Q: The target is a NAC domain-containing protein from Panicoideae.

Target sequence: MATLAADTPQPDDPAPTPSDDRLLSFLRLKLGGEALPAAAGAHFHDCDIYAADPATLTAGYLPALERKGEGYSWFFFTFVRPKSSTDSRKKRMVGGGAGTWHSERAPRAVLDGEGNCVGHTQYFSYKRKTGKSCSERTDWYMVEFTDGQEGDHDRIHGGEPVLVLCKIYKAHSDSGLNQRRRRV

Starting minibinder: MSEEEREELEEMLEEIREMIEALEEAPPGDEEEARELAPMIGFFNRLIEAIRAFAREIREGELSPEEARALREQLEEAFRNRRERFEEFMRRRR

Predicted structure:
């Protein structure tokens, strides 16, 4: 019996942000009307993230704990709403059209320690509107955590808003995100 | 938590409260200052809540030593960075 390499800590590696499984447990507590642990609760905010662009939004909220050198992250509980009474697609536009959270890939299942699906993550990048049909990429990103086994991740049927947990962060300017080479 | 560490947290809390009072007492000079003011007050109020929660978790033994150190560093860094922004904001208003 041996406890191996996973127990070799980095010298300046403080406690990281909670795992995806633990974040989903926080969402479940919130859905059940229960409080989060006090220190964690101070860094998890109730906020309509679609009311303002991420730079404006995050200026008034404490970031969560982070690994040294990875930048700051913010955690928000928010409601996702359909675009309108006749369009069930999820509304991803910010403010009156200042920008949009654009989905980068299909949702991924989050598994617990026994391999059971306990929820999903979906990744977004924020695109700022610069003109009538123009937008530009920003270095703001979001991971949306949703509870359950929902099959249609792009729509809200029934019209009721859905409570989710969002991790919003800004990538460092020297991160690998700007290393993609465009071939045109 | 040591007596010295507790006193340091209380000093931070008092300084934050004073900064909030200063911000609330000085009306904004223009629309841009008004847009900066509300997020700054909001941040400081939330920082107070976070420091109080941290103190509770320490008293209740809910944090490992590594977790406590990391969280304290984050709170102190947030405090220092935003105090600098507060001071610059107040200087511009003179």
């Amino acid at each position: 019996m041996a406890t191996l390499a996973a127990d070799t800590p980095q010298p300046d590696d403080p406690a990281p942000t909670p795992s995806d499984d633990r974040l989903l447990s926080f969402l479940r507590l919130k859905l059940g009307g229960e409080a989060l642990p006090a220190a964690a609760g101070a860094h998890f905010h109730d906020c309509d993230i679609y009311a303002a662009d991420p730079a404006t939004l995050t200026a008034g909220y404490l970031p969560a704990l982070e690994r040294k050198g990875e930048g700051y992250s913010w955690f928000f509980f928010t409601f996702v709403r359909p675009k309108s009474s006749t369009d069930s697609r999820k509304k991803r536009m910010v403010g009156g059209g200042a920008g949009t959270w654009h989905s980068e890939r299909a949702p991924r299942a989050v598994l617990d320690g026994e391999g059971n699906c306990v929820g999903h993550t979906q990744y977004f990048s924020y695109k700022r509107k610069t003109g009538k049909s123009c937008s530009e990429r920003t270095d703001w990103y979001m991971v949306e955590f949703t509870d359950g086994q929902e099959g249609d991740h792009d729509r809200i049927h029934g019209g009721e808003p859905v409570l989710v947990l969002c991790k919003i962060y800004k990538a460092h300017s020297d991160s690998g995100l700007n290393q993609r080479r465009r071939r045109v | 938590m040591s007596e010295e560490e507790r006193e340091e947290l209380e000093e931070m809390l008092e300084e934050i409260r004073e900064m909030i009072e200063a911000l609330e007492e000085a009306p904004p000079g223009d629309e841009e200052e008004a847009r900066e003011l509300a997020p700054m007050i909001g941040f400081f109020n939330r920082l107070i809540e976070a420091i109080r929660a941290f103190a509770r978790e320490i008293r209740e033994g809910e944090l490992s030593p590594e977790e406590a150190r990391a969280l304290r560093e984050q709170l102190e860094e947030a405090f220092r960075n935003r105090r600098e922004r507060f001071e610059e904001f107040m200087r511009r208003r003179r």

A: All structures and binding outcomes here are computed from modelled complexes, not measured.

Q: Does L75R reduce the binder's predicted affinity for the target?

A: Yes, sharply. Leu75, in the binder's third helix, only grazes the target's His43 and Leu62, yet with arginine no reliable complex emerges. A long, charged side chain may be hard to accommodate at this partly hydrophobic spot.

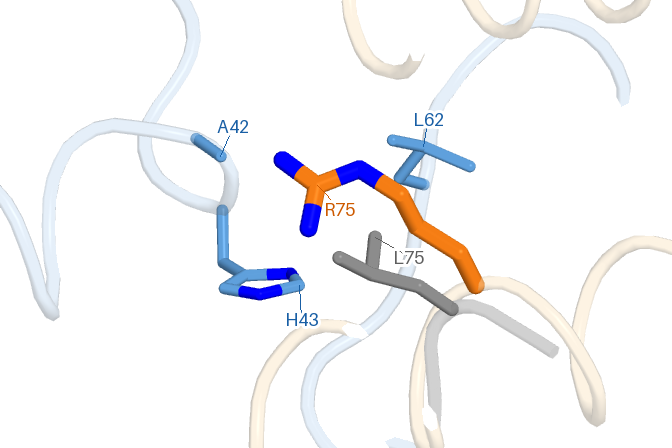
L75R near the target's Ala42, His43 and Leu62, with the old side chain gray, the new one orange and target residues blue. Only one of the repeated predictions is pictured each time, with dashes for its possible hydrogen bonds; a bond that most other predictions lack is treated as absent in the text.

Q: Is L47I expected to keep, gain or lose binding?

A: It is likely to lose a great deal. Leu47, in the binder's second helix, rests against the target's Leu62, while the mutant has no convincing bound arrangement. Isoleucine is just as hydrophobic but branches closer to the backbone, so shape probably matters here.

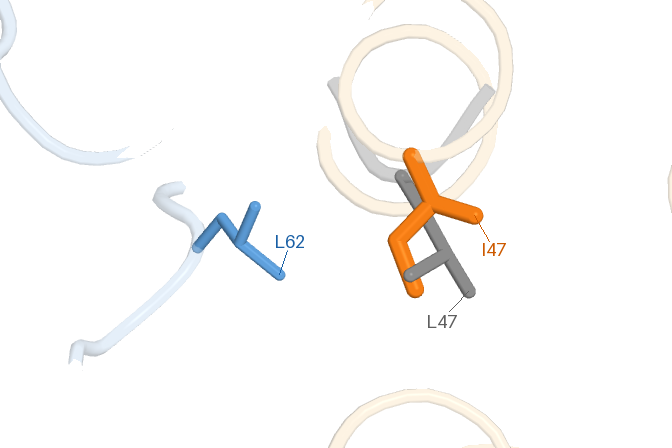
L47I beside the target's Leu62.

Q: If I drop E66H, would I miss a better binder?

A: No, predicted binding is about the same. Neither glutamate nor histidine at this third-helix position makes lasting contact with the target.

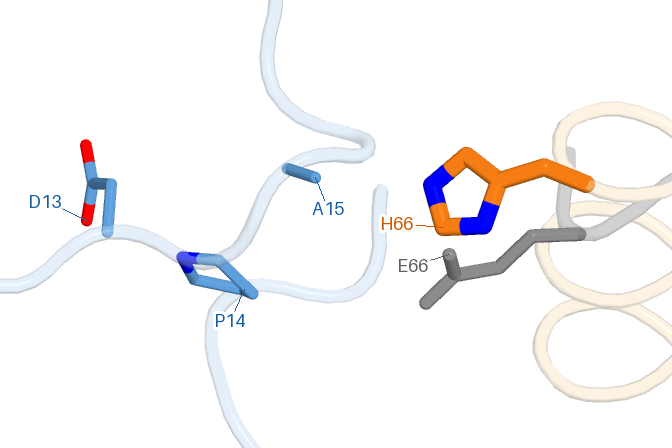
E66H with the target's Asp13, Pro14 and Ala15.

Q: Does R46F favour binding or disfavour it?

A: The prediction strongly disfavours it. Arg46, in the binder's second helix, hydrogen-bonds to the backbone of the target's Gly60 and lies against Tyr61. Phenylalanine could offer packing, but its ring cannot donate that bond, which may be why no dependable complex forms.

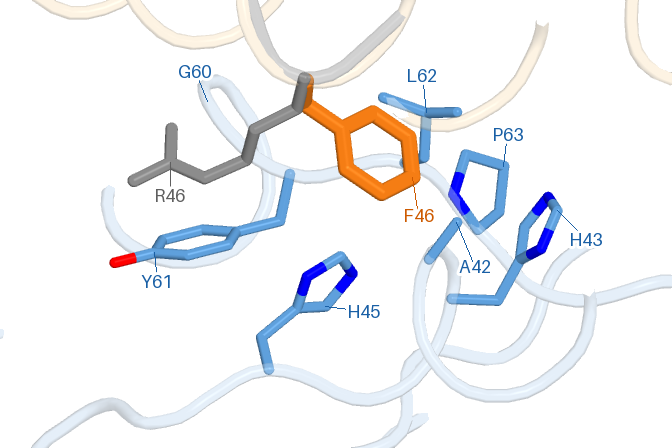
R46F, laid onto the baseline pose, with target residues including Gly60, Tyr61 and Leu62.

Q: Does E66R lower the predicted affinity?

A: No, it leaves it roughly as is. Where the binder's Glu66 has no steady partner, arginine brushes the target's Pro9 and Asp13. That seems too slight a touch for the reversed charge to matter.

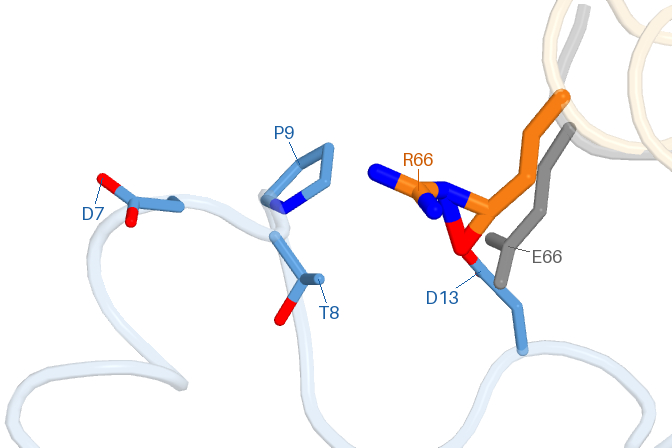
E66R, with the old binder laid onto the new pose, near the target's Pro9 and Asp13.

Q: What is expected of R46A: binding kept, gained or lost?

A: Lost, by a wide margin, with no trustworthy placement of the binder. Alanine can neither bond to the target's Gly60 backbone nor reach far along Tyr61. Since both a small side chain and an aromatic one fare badly, arginine's combination of length and hydrogen bonding looks important.

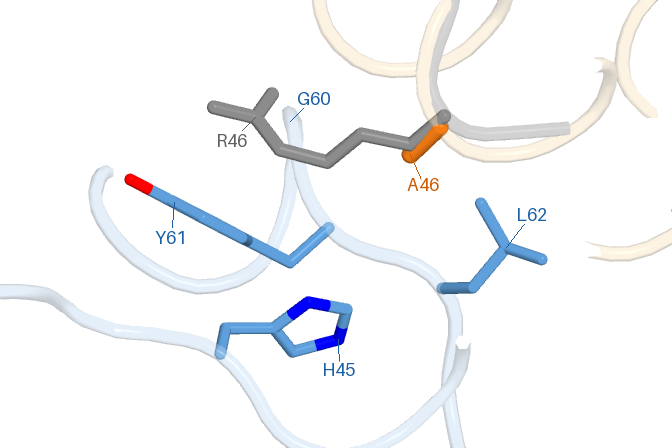
R46A, laid onto the baseline pose, with the target's His45, Gly60, Tyr61 and Leu62.

Q: I'm tempted to skip E66D. Would that mean missing a better binder?

A: No, it is predicted to bind much like the baseline. Aspartate keeps the charge on a shorter side chain and, like glutamate, stays free of the target. Binder position 66 appears tolerant.

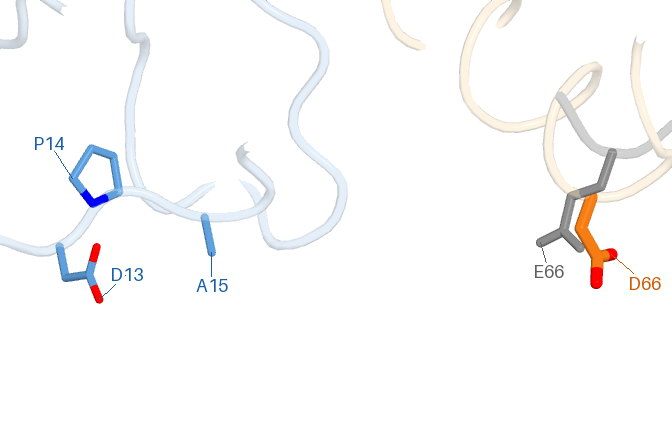
E66D with the target's Asp13, Pro14 and Ala15.

Q: Does A50K help or hinder binding?

A: It hinders it, in the prediction. Ala50, in the binder's second helix, lightly touches the target's Ala42, His43 and Leu62. Lysine packs against Ala42 and hydrogen-bonds to the backbone at Gly41 and Phe44, but the binder shifts. Its Leu63 and Glu67 gain contact with the target's Ala38 and Ala39, respectively, and its Gln74 bonds to His43. Meanwhile, binder Leu47 leaves target Leu62, and binder Glu57 loses its bonds to the Ala38 and Ala39 backbone. Making room for lysine apparently costs more than it brings.

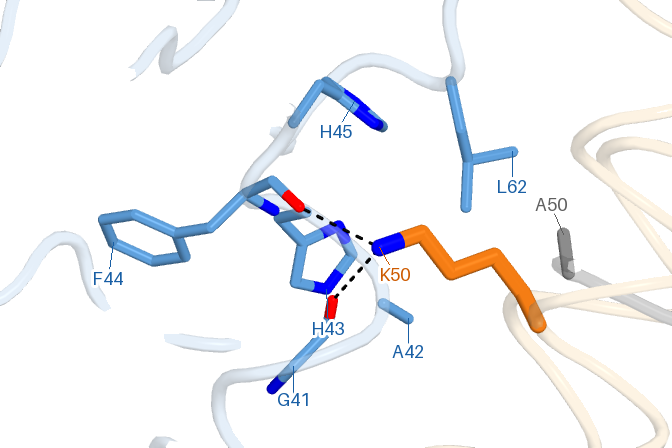
A50K among target residues including Gly41, Ala42, His43 and Phe44.

Q: Does P39R weaken predicted binding?

A: Yes, greatly. Pro39, in the binder's second helix, sits against the target's Ala59, whereas arginine gives no credible docked structure. A compact, rigid ring may suit that small nonpolar partner better than a long polar chain.

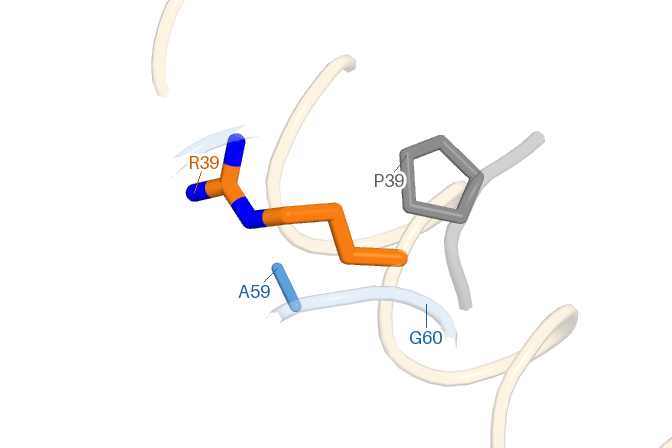
P39R beside the target's Ala59 and Gly60.

Q: Should I expect A50V to keep, gain or lose binding?

A: Expect a large loss. The binder's Ala50 just meets the target's Ala42, His43 and Leu62, and with valine the complex becomes uncertain. Taken with lysine, this suggests little room for anything bigger than a methyl group.

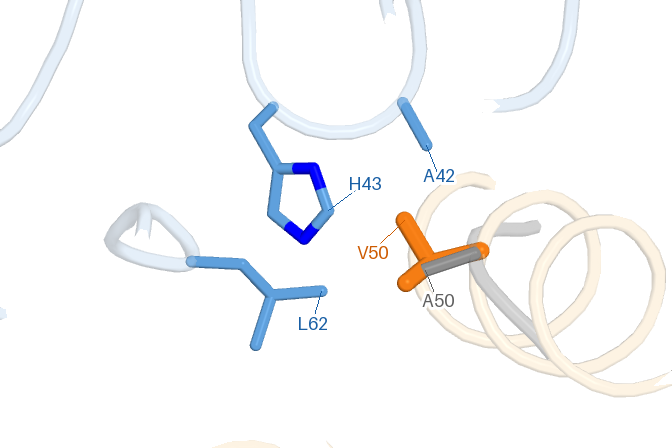
A50V with the target's Ala42, His43 and Leu62.

Q: Would leaving out A53W cost me a better binder?

A: No, predicted binding falls steeply. Ala53, in the binder's second helix, nestles against the target's Ala38. Tryptophan yields no reliable pose, plausibly because its bulky rings prevent such a close approach. The starting design remains the baseline.

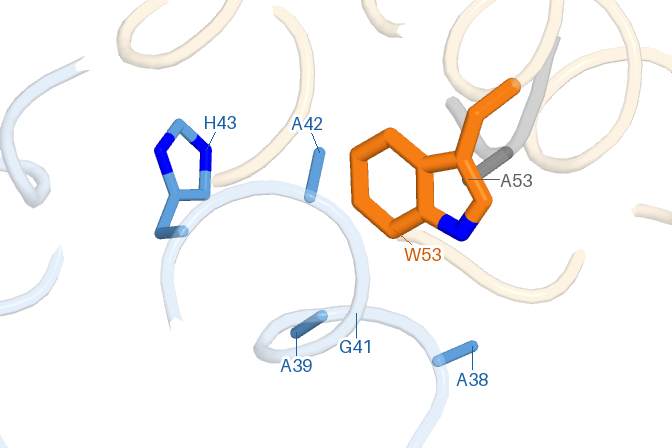
A53W near target residues including Ala38, Ala39 and Ala42.

Q: Does E73F favour binding or disfavour it?

A: It favours it in the prediction, and becomes the baseline. Glu73, in the binder's third helix, has no steady target contact, but phenylalanine packs against the target's Leu65. The pose shifts, and the binder's Gln74 gives up its own contact with Leu65. An aromatic ring is probably the better cover for that hydrophobic loop residue.

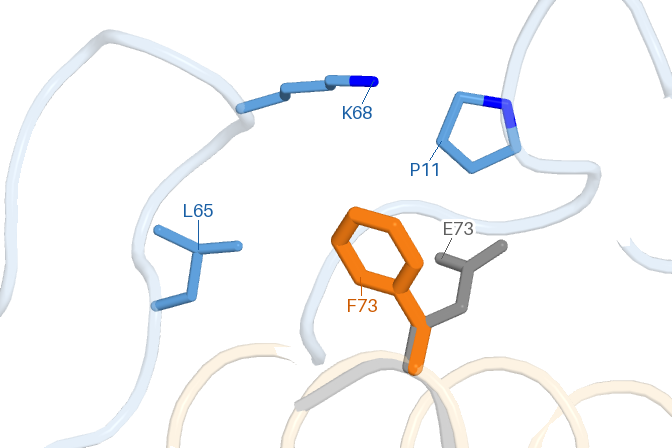
E73F, with the old binder laid onto the new pose, near the target's Pro11, Leu65 and Lys68.

Q: On that baseline, does P39Q reduce predicted affinity?

A: Yes, it does. Like proline, the binder's Gln39 touches the target's Ala59, and it adds a hydrogen bond to the Thr56 backbone. The contacts alone do not explain the decline. As with arginine, losing proline's rigid shape may be the cost.

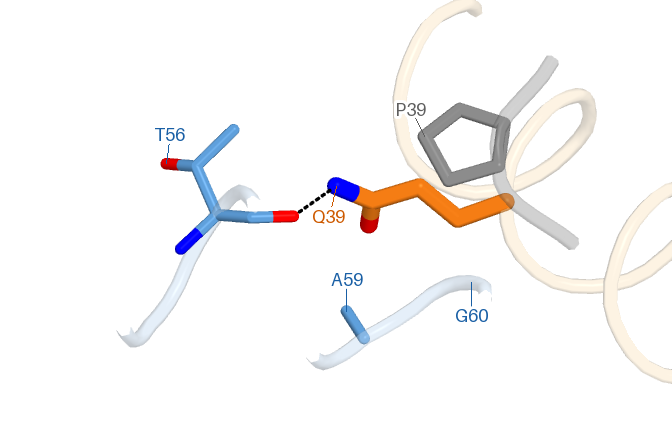
P39Q with the target's Thr56, Ala59 and Gly60.

Q: Is L75P likely to keep, gain or lose binding?

A: It is likely to lose binding. The binder's Leu75 skims the target's His43 in this baseline, and proline makes no lasting contact. The binder moves, with Gln74 taking Phe73's place against the target's Leu65. Proline lacks the backbone NH a helix needs, so it may distort the third helix.

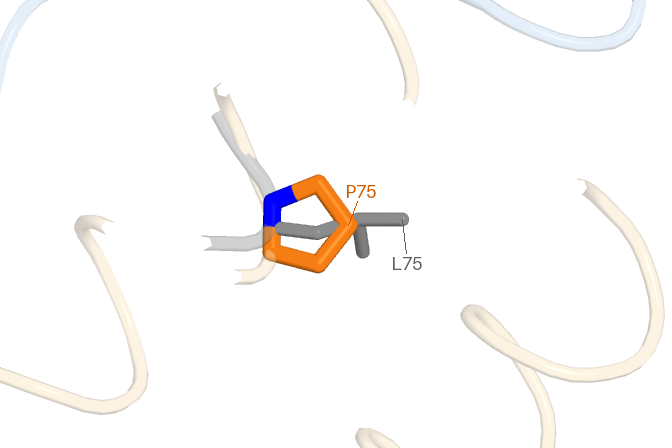
L75P, with the old binder laid onto the new pose and no target residue close enough to draw.

Q: If I set L47V aside, do I miss a better binder?

A: No, it is predicted to bind far worse. Valine hardly reaches the target's Leu62, which leucine packs against. The binder resettles, bringing its Leu71 onto the target's His43, Gln74 onto Leu65 and Leu75 onto Leu62, without making up the loss. Valine and isoleucine both branch near the backbone, which seems a poor fit here.

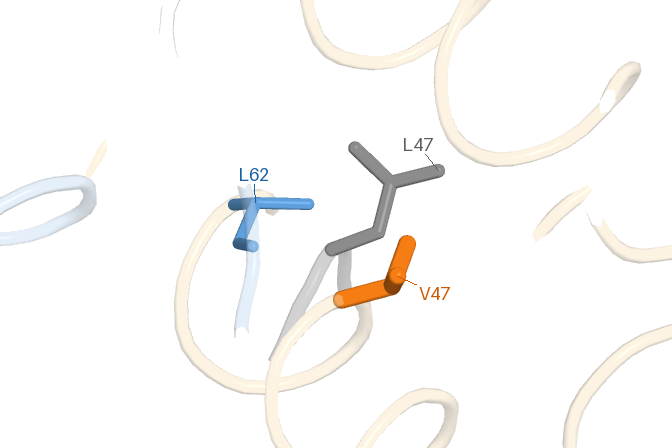
L47V beside the target's Leu62.

Q: Does E8Q work for or against binding?

A: Neither, the prediction suggests. Position 8, in the binder's first helix, has no steady contact with the target, with or without its charge. The baseline still carries only E73F.

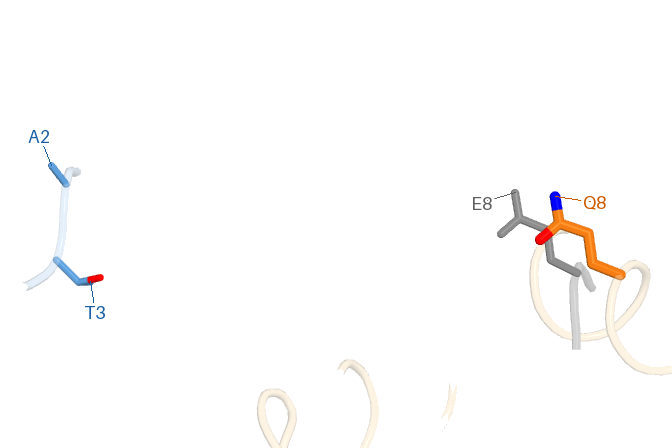
E8Q with the target's Ala2 and Thr3.

Q: Does N81M reduce the predicted affinity?

A: No, it raises it, and is carried forward with E73F. Asn81, in the binder's third helix, hydrogen-bonds to the target's Tyr72. Methionine trades that bond for packing against Pro63 and Tyr72, and the binder's Arg82 also settles against the target's Ala59. A flexible, nonpolar side chain seems to suit those rings better than a short amide.

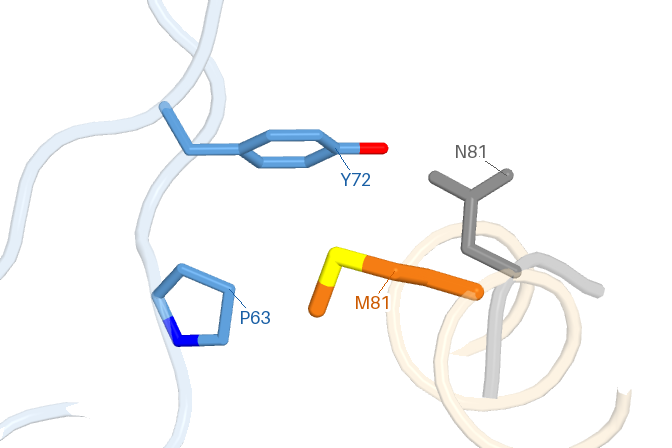
N81M with the target's Pro63 and Tyr72.

Q: Is A78N expected to keep, gain or lose binding?

A: It is expected to gain a great deal, and joins the baseline. Ala78, in the binder's third helix, has only glancing contact with the target's Leu62 and Pro63. Asparagine packs against Leu62 and hydrogen-bonds to His43 and the Pro63 backbone. The binder's Gln74 also gains a bond to the target's Leu65 backbone, though its Arg82 no longer packs against Ala59. A short amide that can both donate and accept hydrogen bonds probably matches the polar groups here.

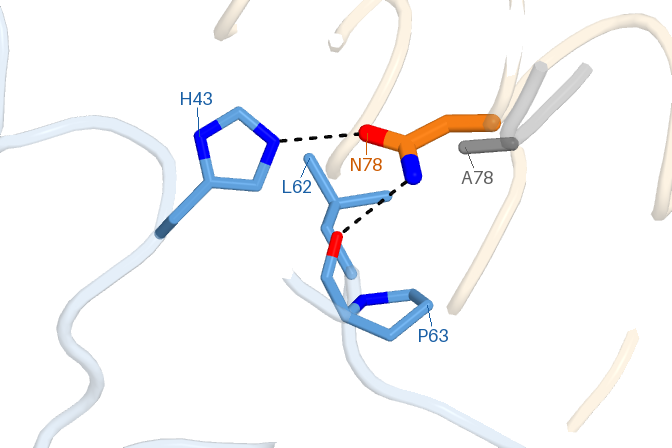
A78N with the target's His43, Leu62 and Pro63.

Q: Which design is best overall?

A: The E73F/A78N/N81M mutant, which has a confidently modelled interface and is predicted to bind far better than the start.

Final sequence: MSEEEREELEEMLEEIREMIEALEEAPPGDEEEARELAPMIGFFNRLIEAIRAFAREIREGELSPEEARALRFQLEENFRMRRERFEEFMRRRR

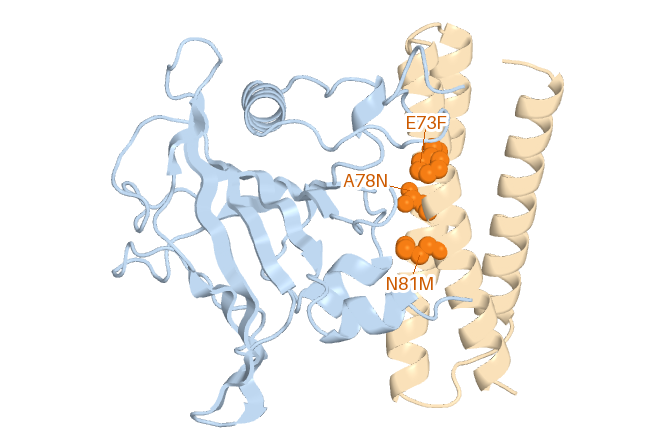
The whole final complex, with the target pale blue, the binder pale orange and side chains that differ from the start as orange spheres.

Q: What does this target want from a binder?

A: The predictions favour covering the target's stretch from Ala59 to Leu65 with the binder's second and third helices.

On the second helix, they favour Pro39 against the target's Ala59, Arg46 bonding to the Gly60 backbone and Tyr61, and leucine at 47 against Leu62. The binder's Phe43 spans target Gly60 to Pro63, though no mutation tests it. Binder positions 50 and 53 do best as alanine among the residues tried.

On the third helix, they favour an aromatic ring at 73 against the target's Pro14 and Leu65, a short amide at 78 bonding to His43 and the Pro63 backbone, and a flexible hydrophobic side chain at 81 against Pro63 and Tyr72. The binder's Gln74, Glu77 and Arg82, also untested, add hydrogen bonds to the target's Leu65 backbone, Tyr72 and Ala59 backbone, respectively.

In the binder, the predictions argue against added bulk at 50 or 53, branching near the backbone at 47, long polar side chains at 39, replacing Arg46, and arginine or proline at 75. The mutations tried at 8 and 66 make little difference. A new hydrogen bond is no guarantee of better predicted binding, and seems most useful when the surrounding packing survives.